Substitutions in an antibody Fv modelled against TusB

The target was the bacterial sulfurtransferase complex subunit TusB.

Target sequence: MAMLHIVNKSPFERVAFESCLNHASAGDSILMIEDAAVGAVKNTRFSESIEAALKDKSVYVLSGDLAARGLSEDRIITGVTAVDYAGFVDLTVDNDTTQSWL

Starting Fv, with heavy chain (HC) and light chain (LC) each numbered sequentially: VH: QVQLVQSGAEVKKPGSSVKVSCKASGGNLRFSRISWVRQAPGQGLEWMGGILFLYDAANYAQKFQGRVTITADESTSTAYMELSSLRSEDTAVYYCARHLQQESGDTIRVTSALAIWGQGTTVTVSS VL: QSALTQPASVSASPGQSITISCTGTSSEVINLKFVSWYQQHPGKAPKLLIFDVSKRASGVSHRFSGSKSGNTASLTISGLQAEDEADYYCASRGKKGSIVFGTGTKVTVL

Predicted starting complex, target first:
């Protein structure tokens, strides 16, 4: 039973991002979209939390949202996967349920 | 309460296309998913595809891939299903349905169950 | 291909209970954890009765219950009433986010 968690708010503005990381189960997928994409970059106070999640979860960021914010993919945390639109569609249909954290 | 209102019945010739609209009233649809399901006369329910309003993420049943296009317009709360290259076998009632969604505080969980159905749109393909 | 088989028809008298089976094939990965059940009266849109195997949708009578055992989900209608005469469909999640409907069961109240 795999769940896709979608987070759309910056971890620097809302606790929803941290709540998602704390509630996700092993084997779940976490997708950062919109302003949450800024949380995928290296060397922030959230990097360790994401690195911990990567030990037993899959973590993704939408590449279009990185580009819209002027962030290149080489700046994201090692192990986080940047996905394009096709990859986004696959994530939304390959998981049993989705949970959006607003 | 969310309701889905579909466009009216259509009579089409073989080889043409039909575009059915599905307007949702009430609620924020950004993280909502709508499916399209058809039912030929005297037959069962057949899933055609669906769409997540977020970034217009559509997916399709293999049978309809290449003939069906599903789109959404969040600003008007409307989903669309267009079926091209119509044949007599496409005569059916076409339904839109919103996936069950459970809201808790600032979270929205979406499942595969179809909780809210439109009234149906009859499409008749005849020469 | 239909991966969810239901009996074509079931009938009973008012006040009796009936059970409608919905059996998945072993050759397809169908996730019965998410089985839903729909009621459809003639000329009307389907109505969600049961989701997640056994949870009743809002406003649905407690006479409707769902269960599963192995590769078969079941809908039970207790205290059968004339208004229960309808077609019933199970559905489950298929590959790539598809929805697979069962073959349908016509319930007749005698």
């Amino acid at each position: 039973m795999a769940m896709l968690h979608i987070v759309n708010k910056s971890p620097f503005e809302r606790v929803a991002f941290e709540s998602c990381l704390n509630h996700a189960s092993a084997g779940d997928s976490i997708l950062m979209i919109e302003d949450a994409a800024v949380g995928a970059v290296k060397n922030t106070r959230f990097s360790e939390s994401i690195e911990a999640a990567l030990k037993d979860k899959s973590v993704y960021v939408l590449s279009g949202d990185l580009a819209a914010r002027g962030l290149s993919e080489d700046r994201i945390i090692t192990g986080v996967t940047a996905v394009d639109y096709a990859g986004f569609v696959d994530l939304t249909v390959d998981n049993d349920t989705t949970q959006s954290w607003l | 309460q969310v309701q889905l209102v579909q466009s009216g019945a259509e009579v089409k010739k073989p080889g043409s296309s039909v575009k059915v609209s599905c307007k949702a009233s009430g609620g924020n649809l950004r993280f909502s998913r709508i499916s399209w399901v058809r039912q030929a006369p005297g037959q069962g329910l057949e899933w055609m595809g669906g769409i997540l309003f977020l970034y217009d993420a559509a997916n399709y049943a293999q049978k309809f891939q290449g003939r069906v296009t599903i789109t959404a317009d969040e600003s008007t709360s409307t989903a669309y299903m267009e079926l091209s290259s119509l044949r007599s076998e496409d005569t059916a009632v076409y339904y839109c349905a919103r996936h069950l969604q459970q809201e808790s505080g600032d979270t929205i969980r979406v499942t595969s169950a179809l909780a809210i159905w439109g009234q149906g749109t009859t499409v008749t393909v005849s020469s | 291909q239909s991966a969810l088989t239901q009996p074509a028809s079931v009938s009973a008298s008012p006040g009796q209970s009936i059970t409608i089976s919905c059996t998945g094939t072993s050759s397809e990965v169908i996730n019965l954890k998410f089985v839903s059940w729909y009621q459809q009266h003639p000329g009307k849109a389907p109505k969600l009765l049961i989701f997640d195997v056994s949870k009743r949708a809002s406003g649905v009578s407690h006479r409707f219950s769902g269960s599963k055992s192995g590769n078969t989900a079941s809908l039970t209608i207790s205290g059968l009433q004339a208004e229960d005469e309808a077609d019933y469909y199970c559905a489950s999640r298929g590959k790539k986010g598809s929805i697979v409907f069962g073959t349908g069961t016509k319930v007749t109240v005698l």

Nothing was measured in a laboratory, so every structure and outcome below is a computed prediction.

Design 1. HC Y55->W was paired with HC T107->R. HC Y55, in CDR-H2, lay against target I33, L62 and F88 and hydrogen-bonded to D65, while HC T107, in CDR-H3, rested on target Q99 and W101. Predicted affinity decreased sharply from that of the starting Fv, which remained the current lead. No reliable complex emerged. Tryptophan is bulkier than tyrosine and lacks its hydroxyl, but either substitution could have been responsible.

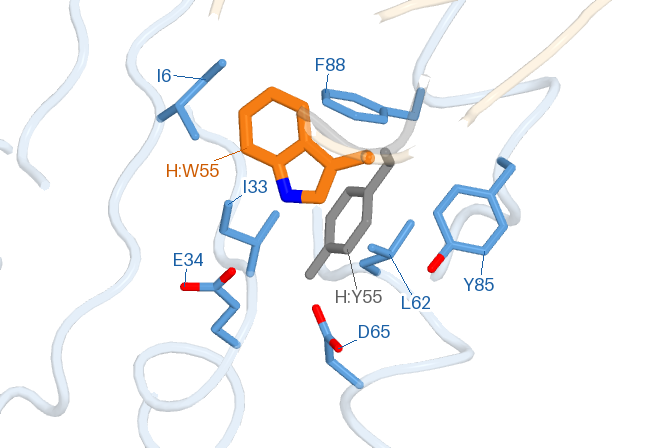
HC Y55->W near target I33, L62, D65 and F88, with the old side chain gray, the new one orange and target residues blue. These views use one predicted model apiece and draw its polar contacts as dashes; the text counts only contacts that most of the models share.

Design 2. HC L54->T was combined with HC V110->M. The leucine contacted target I6, I33 and F88, and the valine, in CDR-H3, shared a backbone hydrogen bond with target T98. This design was expected to be a much weaker binder, and its placement was uncertain. A shorter, more polar threonine may cover that hydrophobic patch poorly, although the methionine could also have contributed.

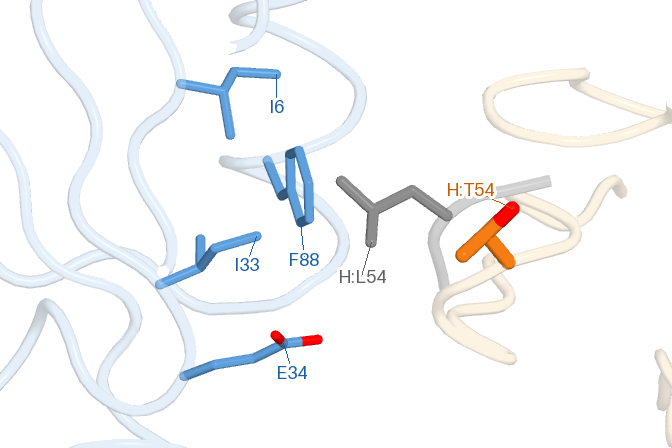
HC L54->T beside target I6, I33, E34 and F88.

Design 3. HC Y55->S replaced the ring lying on target I33, L62 and F88, and HC R109->Y replaced a hydrogen-bond partner of target Q99. The pair came out far behind in the prediction, with no dependable binding mode. Serine is probably too small to fill the tyrosine's space and reach target D65, though its effect was not isolated.

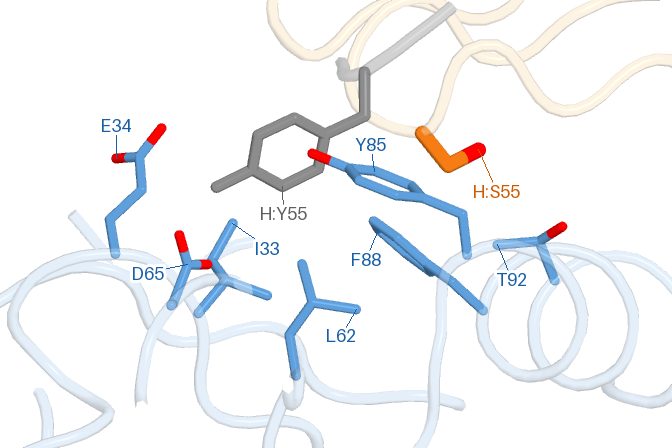
HC Y55->S with target I33, L62, D65 and F88.

Design 4. HC I108->L was made with LC G97->R. HC I108 bonded backbone to backbone with target S100 and touched L102, while LC G97, in CDR-L3, made a similar bond with target V93. Together the substitutions were predicted to be very harmful, and the Fv could not be placed with confidence. Arginine was the more drastic change and may not fit where the two backbones approach so closely.

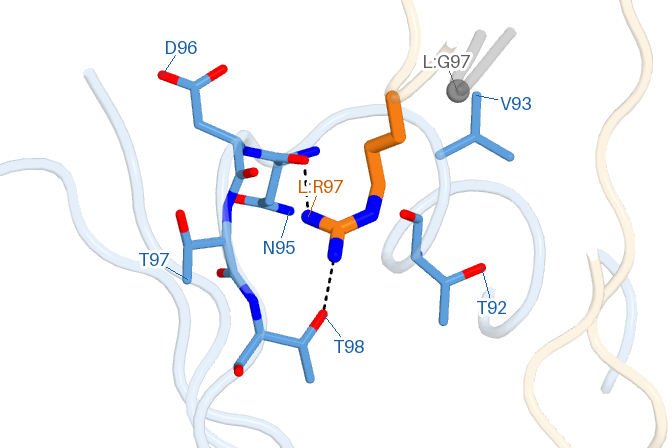
LC G97->R near target T92, V93, N95 and D96.

Design 5. HC D106->T and LC G97->S altered residues whose backbones bonded to those of target L102 and V93, respectively. Predicted affinity fell steeply, and no trustworthy structure resulted. Both new residues could in principle keep such bonds, so the contacts offered no direct explanation. LC position 97 may need the small size or backbone freedom of glycine.

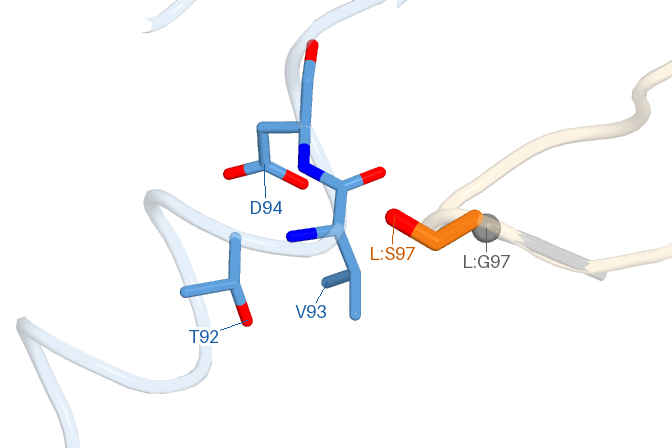
LC G97->S laid onto the earlier design's pose, beside target T92, V93 and D94.

Design 6. HC L54->D changed the leucine on target I6, I33 and F88, and LC K96->Y changed a lysine that formed a salt bridge with target D94. A far weaker binder was predicted, without a settled orientation. Burying a carboxylate among hydrophobic residues, close to the acidic target E34, would probably be costly, and losing the salt bridge may have added to the penalty.

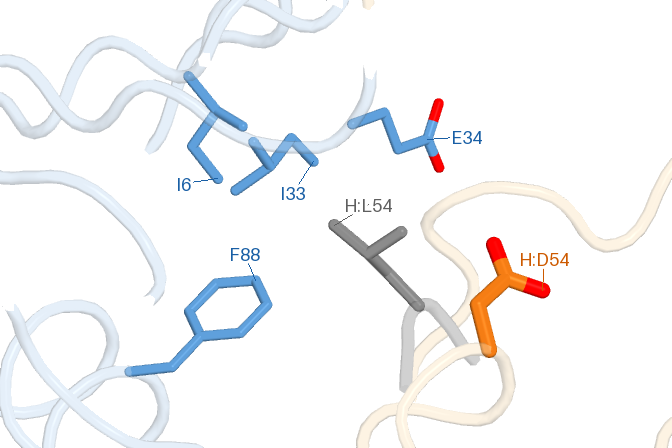
HC L54->D among target I6, I33, E34 and F88.

Design 7. HC R33->Y was paired with LC G97->A. The arginine, in CDR-H1, hydrogen-bonded to the backbone of target T92, next to the glycine's partner V93. The design came out behind in the prediction, and the Fv shifted. Both new residues lay against target V89 and V93, and the alanine backbone bonded to D90. CDR-H3 gained bonds to target D94, but HC R30 lost its salt bridge with target E34, HC F31 left target L102, and HC L54 left target I33. The new contacts along the helix apparently did not repay those losses.

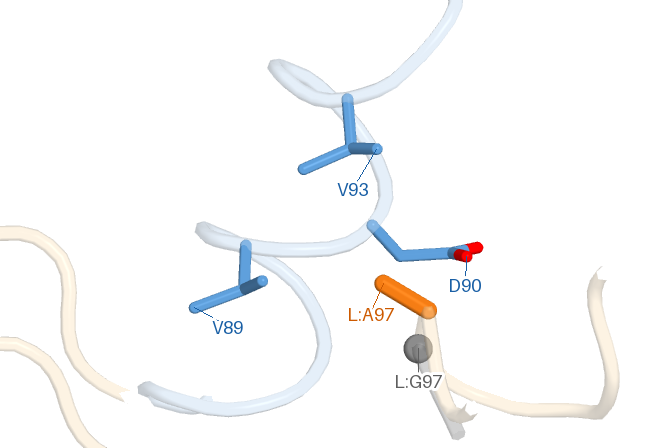
LC G97->A near target V89, D90 and V93, with the old binder laid onto the new pose.

Design 8. HC T107->S and HC S112->Q both fell in CDR-H3. The threonine rested on target Q99 and W101, whereas HC S112 had no consistent contact. Predicted affinity increased, and this design became the current lead. HC S107 kept both contacts and added a hydrogen bond to target Q99, and HC D106 now lay against target W101. HC Q112 made no lasting contact. The new bond along the target's terminal strand was a plausible cause, but the substitutions were not tested separately.

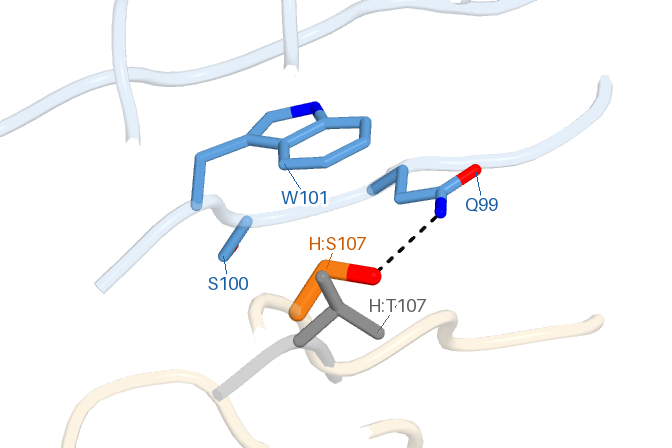
HC T107->S against target Q99, S100 and W101.

Design 9. HC R33->I and HC Y55->G were introduced into the new lead. HC R33 bonded to target T92, and HC Y55, besides its contacts with target I33, L62, D65 and F88, now made a backbone hydrogen bond to Y85. The combination was predicted to be strongly harmful. The Fv moved, leaving the isoleucine on target Y85 and the glycine only grazing G64 and D65. HC F31, L52 and L54 traded target S100, T92 and I6 for I33, F88 and E34. The ring and the arginine's bond had probably helped hold the original position.

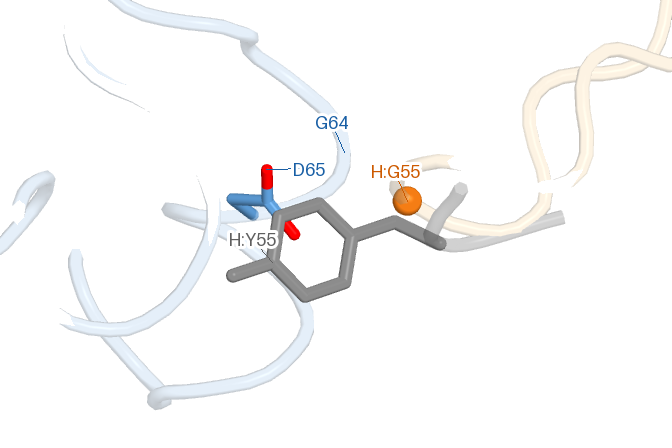
HC Y55->G near target G64 and D65, with the old binder laid onto the new pose.

Design 10. HC Y55->M replaced the same tyrosine, and HC S107->L replaced the serine bonded to target Q99. Predicted affinity dropped far below that of the current lead, and the complex was poorly defined. Methionine is hydrophobic but has neither a flat ring nor a hydroxyl for target D65. Its result resembled those with tryptophan, serine and glycine, suggesting a preference for tyrosine, although each came with a second substitution.

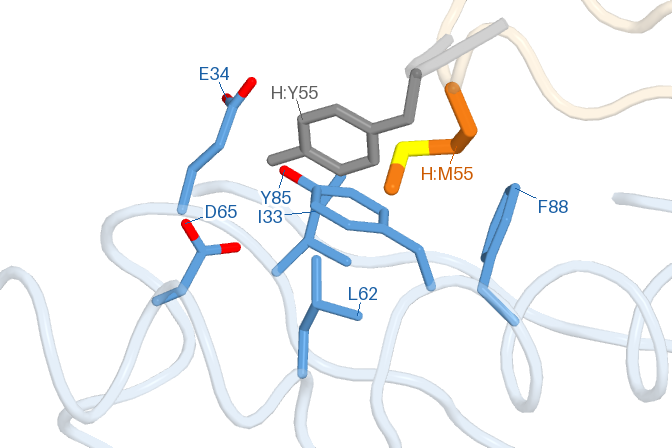
HC Y55->M facing target I33, L62, D65 and F88.

Design 11. HC T111->P changed a residue that only brushed target T97, and LC G97->I changed the glycine bonded to target V93. The design was expected to bind much more weakly and had no convincing docked structure. Isoleucine may have crowded the target helix, in keeping with the other replacements of this glycine. Proline could also have distorted CDR-H3.

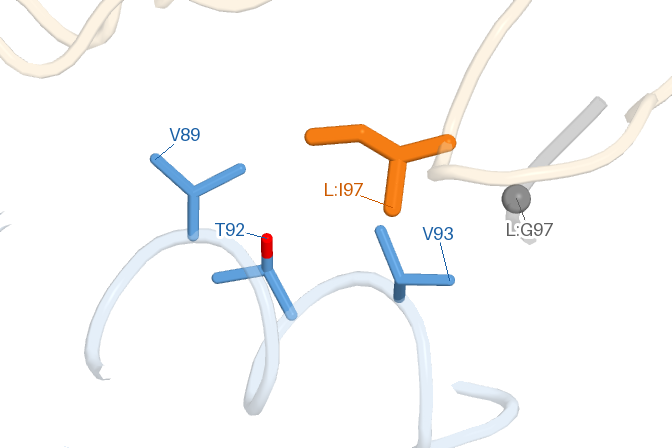
LC G97->I beside target V89, T92 and V93.

Design 12. HC D106->G was combined with HC S107->I. The aspartate touched target W101 and bonded to the L102 backbone, and the serine contacted target Q99 and W101. The pair was predicted to be harmless but no improvement, and was not carried forward. Glycine kept the backbone bond, while isoleucine lay on target Q99 and W101 without the serine's hydrogen bond. HC Y55 lost its bond to target Y85. Neither original side chain appeared essential, which suggested that designs 5 and 10 had suffered mainly from their LC G97 and HC Y55 substitutions.

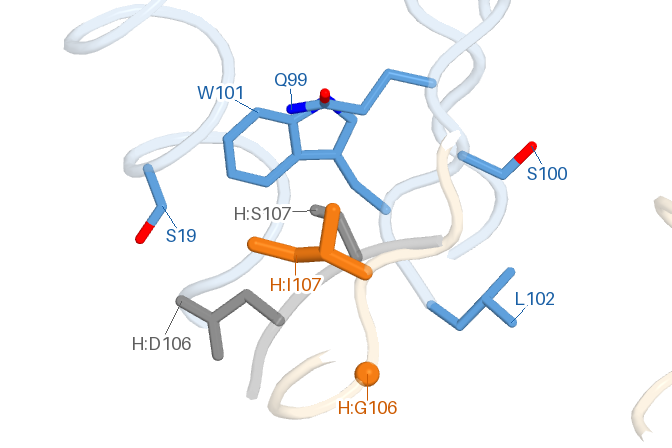
HC D106->G and HC S107->I along target Q99, S100, W101 and L102.

Design 13. HC N59->D altered a CDR-H2 residue resting on target V93, and HC V110->I altered the backbone partner of target T98. Predicted affinity decreased greatly, and no binding mode was well supported. A negative charge against a valine may be unfavorable. Alternatively, HC position 110 may have little room, since isoleucine here and methionine in design 2 are both larger than valine.

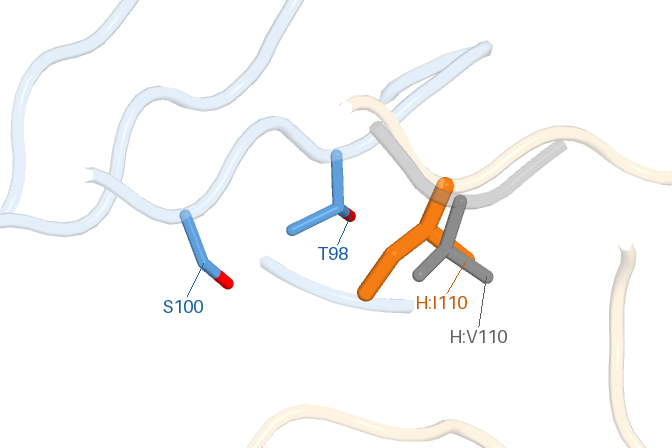
HC V110->I next to target T98 and S100.

Design 14. HC D56->G was made with HC G105->P. The aspartate, in CDR-H2, bonded to target Y85 through its backbone, and the glycine, in CDR-H3, had no regular contact. The design came out ahead in the prediction and replaced design 8 as the current lead. HC G56 retained the bond, HC P105 lightly touched target L102, and HC Q112 gained a hydrogen bond to the target D96 backbone. Glycine may have relaxed one loop or proline stiffened the other, but the credit could not be divided.

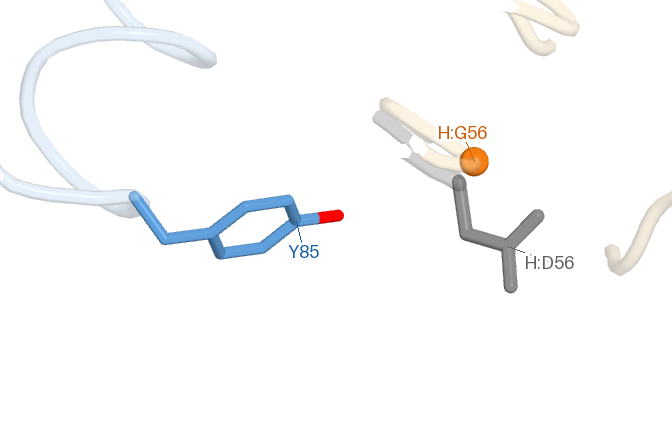
HC D56->G beside target Y85.

Design 15. HC S104->T and HC R109->T followed in CDR-H3. The serine had no persistent contact, and the arginine by now lay against target M3 and Q99. A stronger binder was predicted, and this design became the current lead. HC T104 just reached target L102, and HC T109 only skimmed T97, T98 and Q99. These light contacts did not explain the gain. Threonine favors extended backbones, so it may have steadied the loop's pairing with the target strand.

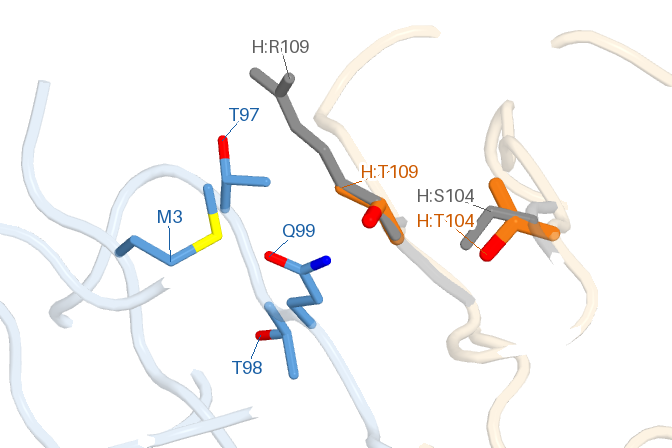
HC R109->T and HC S104->T, with target M3, T97, T98 and Q99.

Design 16. HC R33->S and HC L52->D changed two partners of target T92, the arginine bonded to its backbone and the leucine, in CDR-H2, resting against it. The design fell far behind the current lead in the prediction. Neither new residue kept a consistent contact, and HC L54 lost target F88, although HC T111 settled against target T97. Serine was probably too short to replace the arginine's bond, and aspartate too polar to replace the leucine.

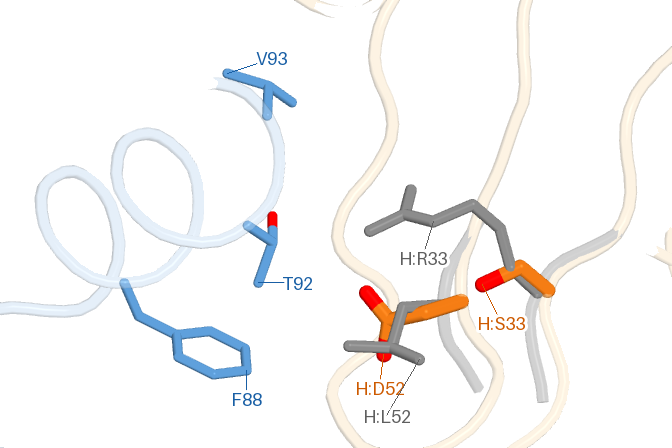
HC L52->D and HC R33->S near target F88, T92 and V93.

Design 17. HC S107->R replaced the serine on target Q99 and W101, and HC T109->P replaced the threonine skimming target T97 to Q99. Predicted affinity decreased markedly, with no credible complex. Proline, placed between HC I108 and V110, may have bent the backbone that pairs with the target strand. Arginine at HC position 107, also present in design 1, could have contributed.

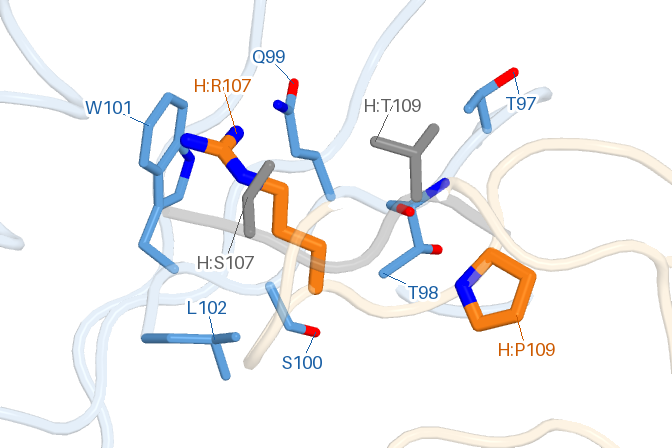
HC S107->R and HC T109->P laid onto the earlier design's pose, along target T97 to L102.

Design 15 was the best overall. It carried HC D56->G, S104->T, G105->P, T107->S, R109->T and S112->Q, had a confidently modelled interface, and was expected to be a much stronger binder than the starting Fv.

Final sequence: VH: QVQLVQSGAEVKKPGSSVKVSCKASGGNLRFSRISWVRQAPGQGLEWMGGILFLYGAANYAQKFQGRVTITADESTSTAYMELSSLRSEDTAVYYCARHLQQETPDSITVTQALAIWGQGTTVTVSS VL: QSALTQPASVSASPGQSITISCTGTSSEVINLKFVSWYQQHPGKAPKLLIFDVSKRASGVSHRFSGSKSGNTASLTISGLQAEDEADYYCASRGKKGSIVFGTGTKVTVL

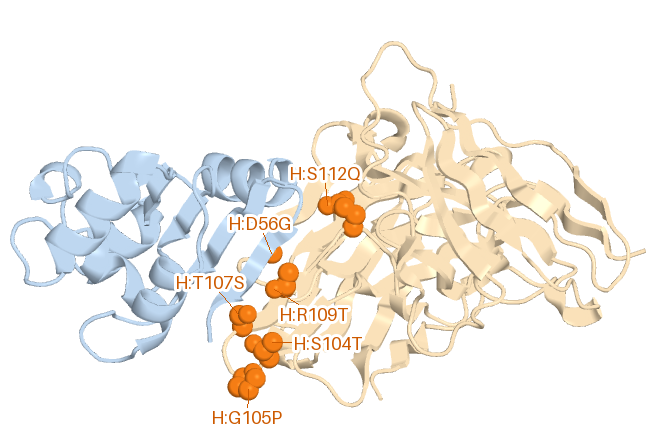
The whole final complex, with the target pale blue, the binder pale orange and side chains that differ from the start as orange spheres.

Because substitutions always came in pairs, preferences at single positions remain inferences. On the hydrophobic patch of target I6, I33, L62 and F88, the predictions favored leucine at HC 54 and tyrosine at HC 55, which also bonded to target D65. Around target T92 and V93, they favored arginine at HC 33, leucine at HC 52, neutral asparagine at HC 59 and a bare glycine at LC 97. Salt bridges from HC R30 to target E34 and from LC R93 to target D96 were present in both the starting and final designs, but were never varied.

Along the target's terminal strand, the predictions favored a CDR-H3 that bonds backbone to backbone with target T98, S100 and L102, with valine at HC 110, isoleucine at HC 108, serine at HC 107 and threonine at HC 109. Gains came from changes in and around this stretch and at HC 56, all leaving the backbone bonds intact. The predictions argued against acidic residues on the hydrophobic surfaces, any side chain at LC 97, replacement of HC R33 or Y55, and proline within the paired stretch of CDR-H3.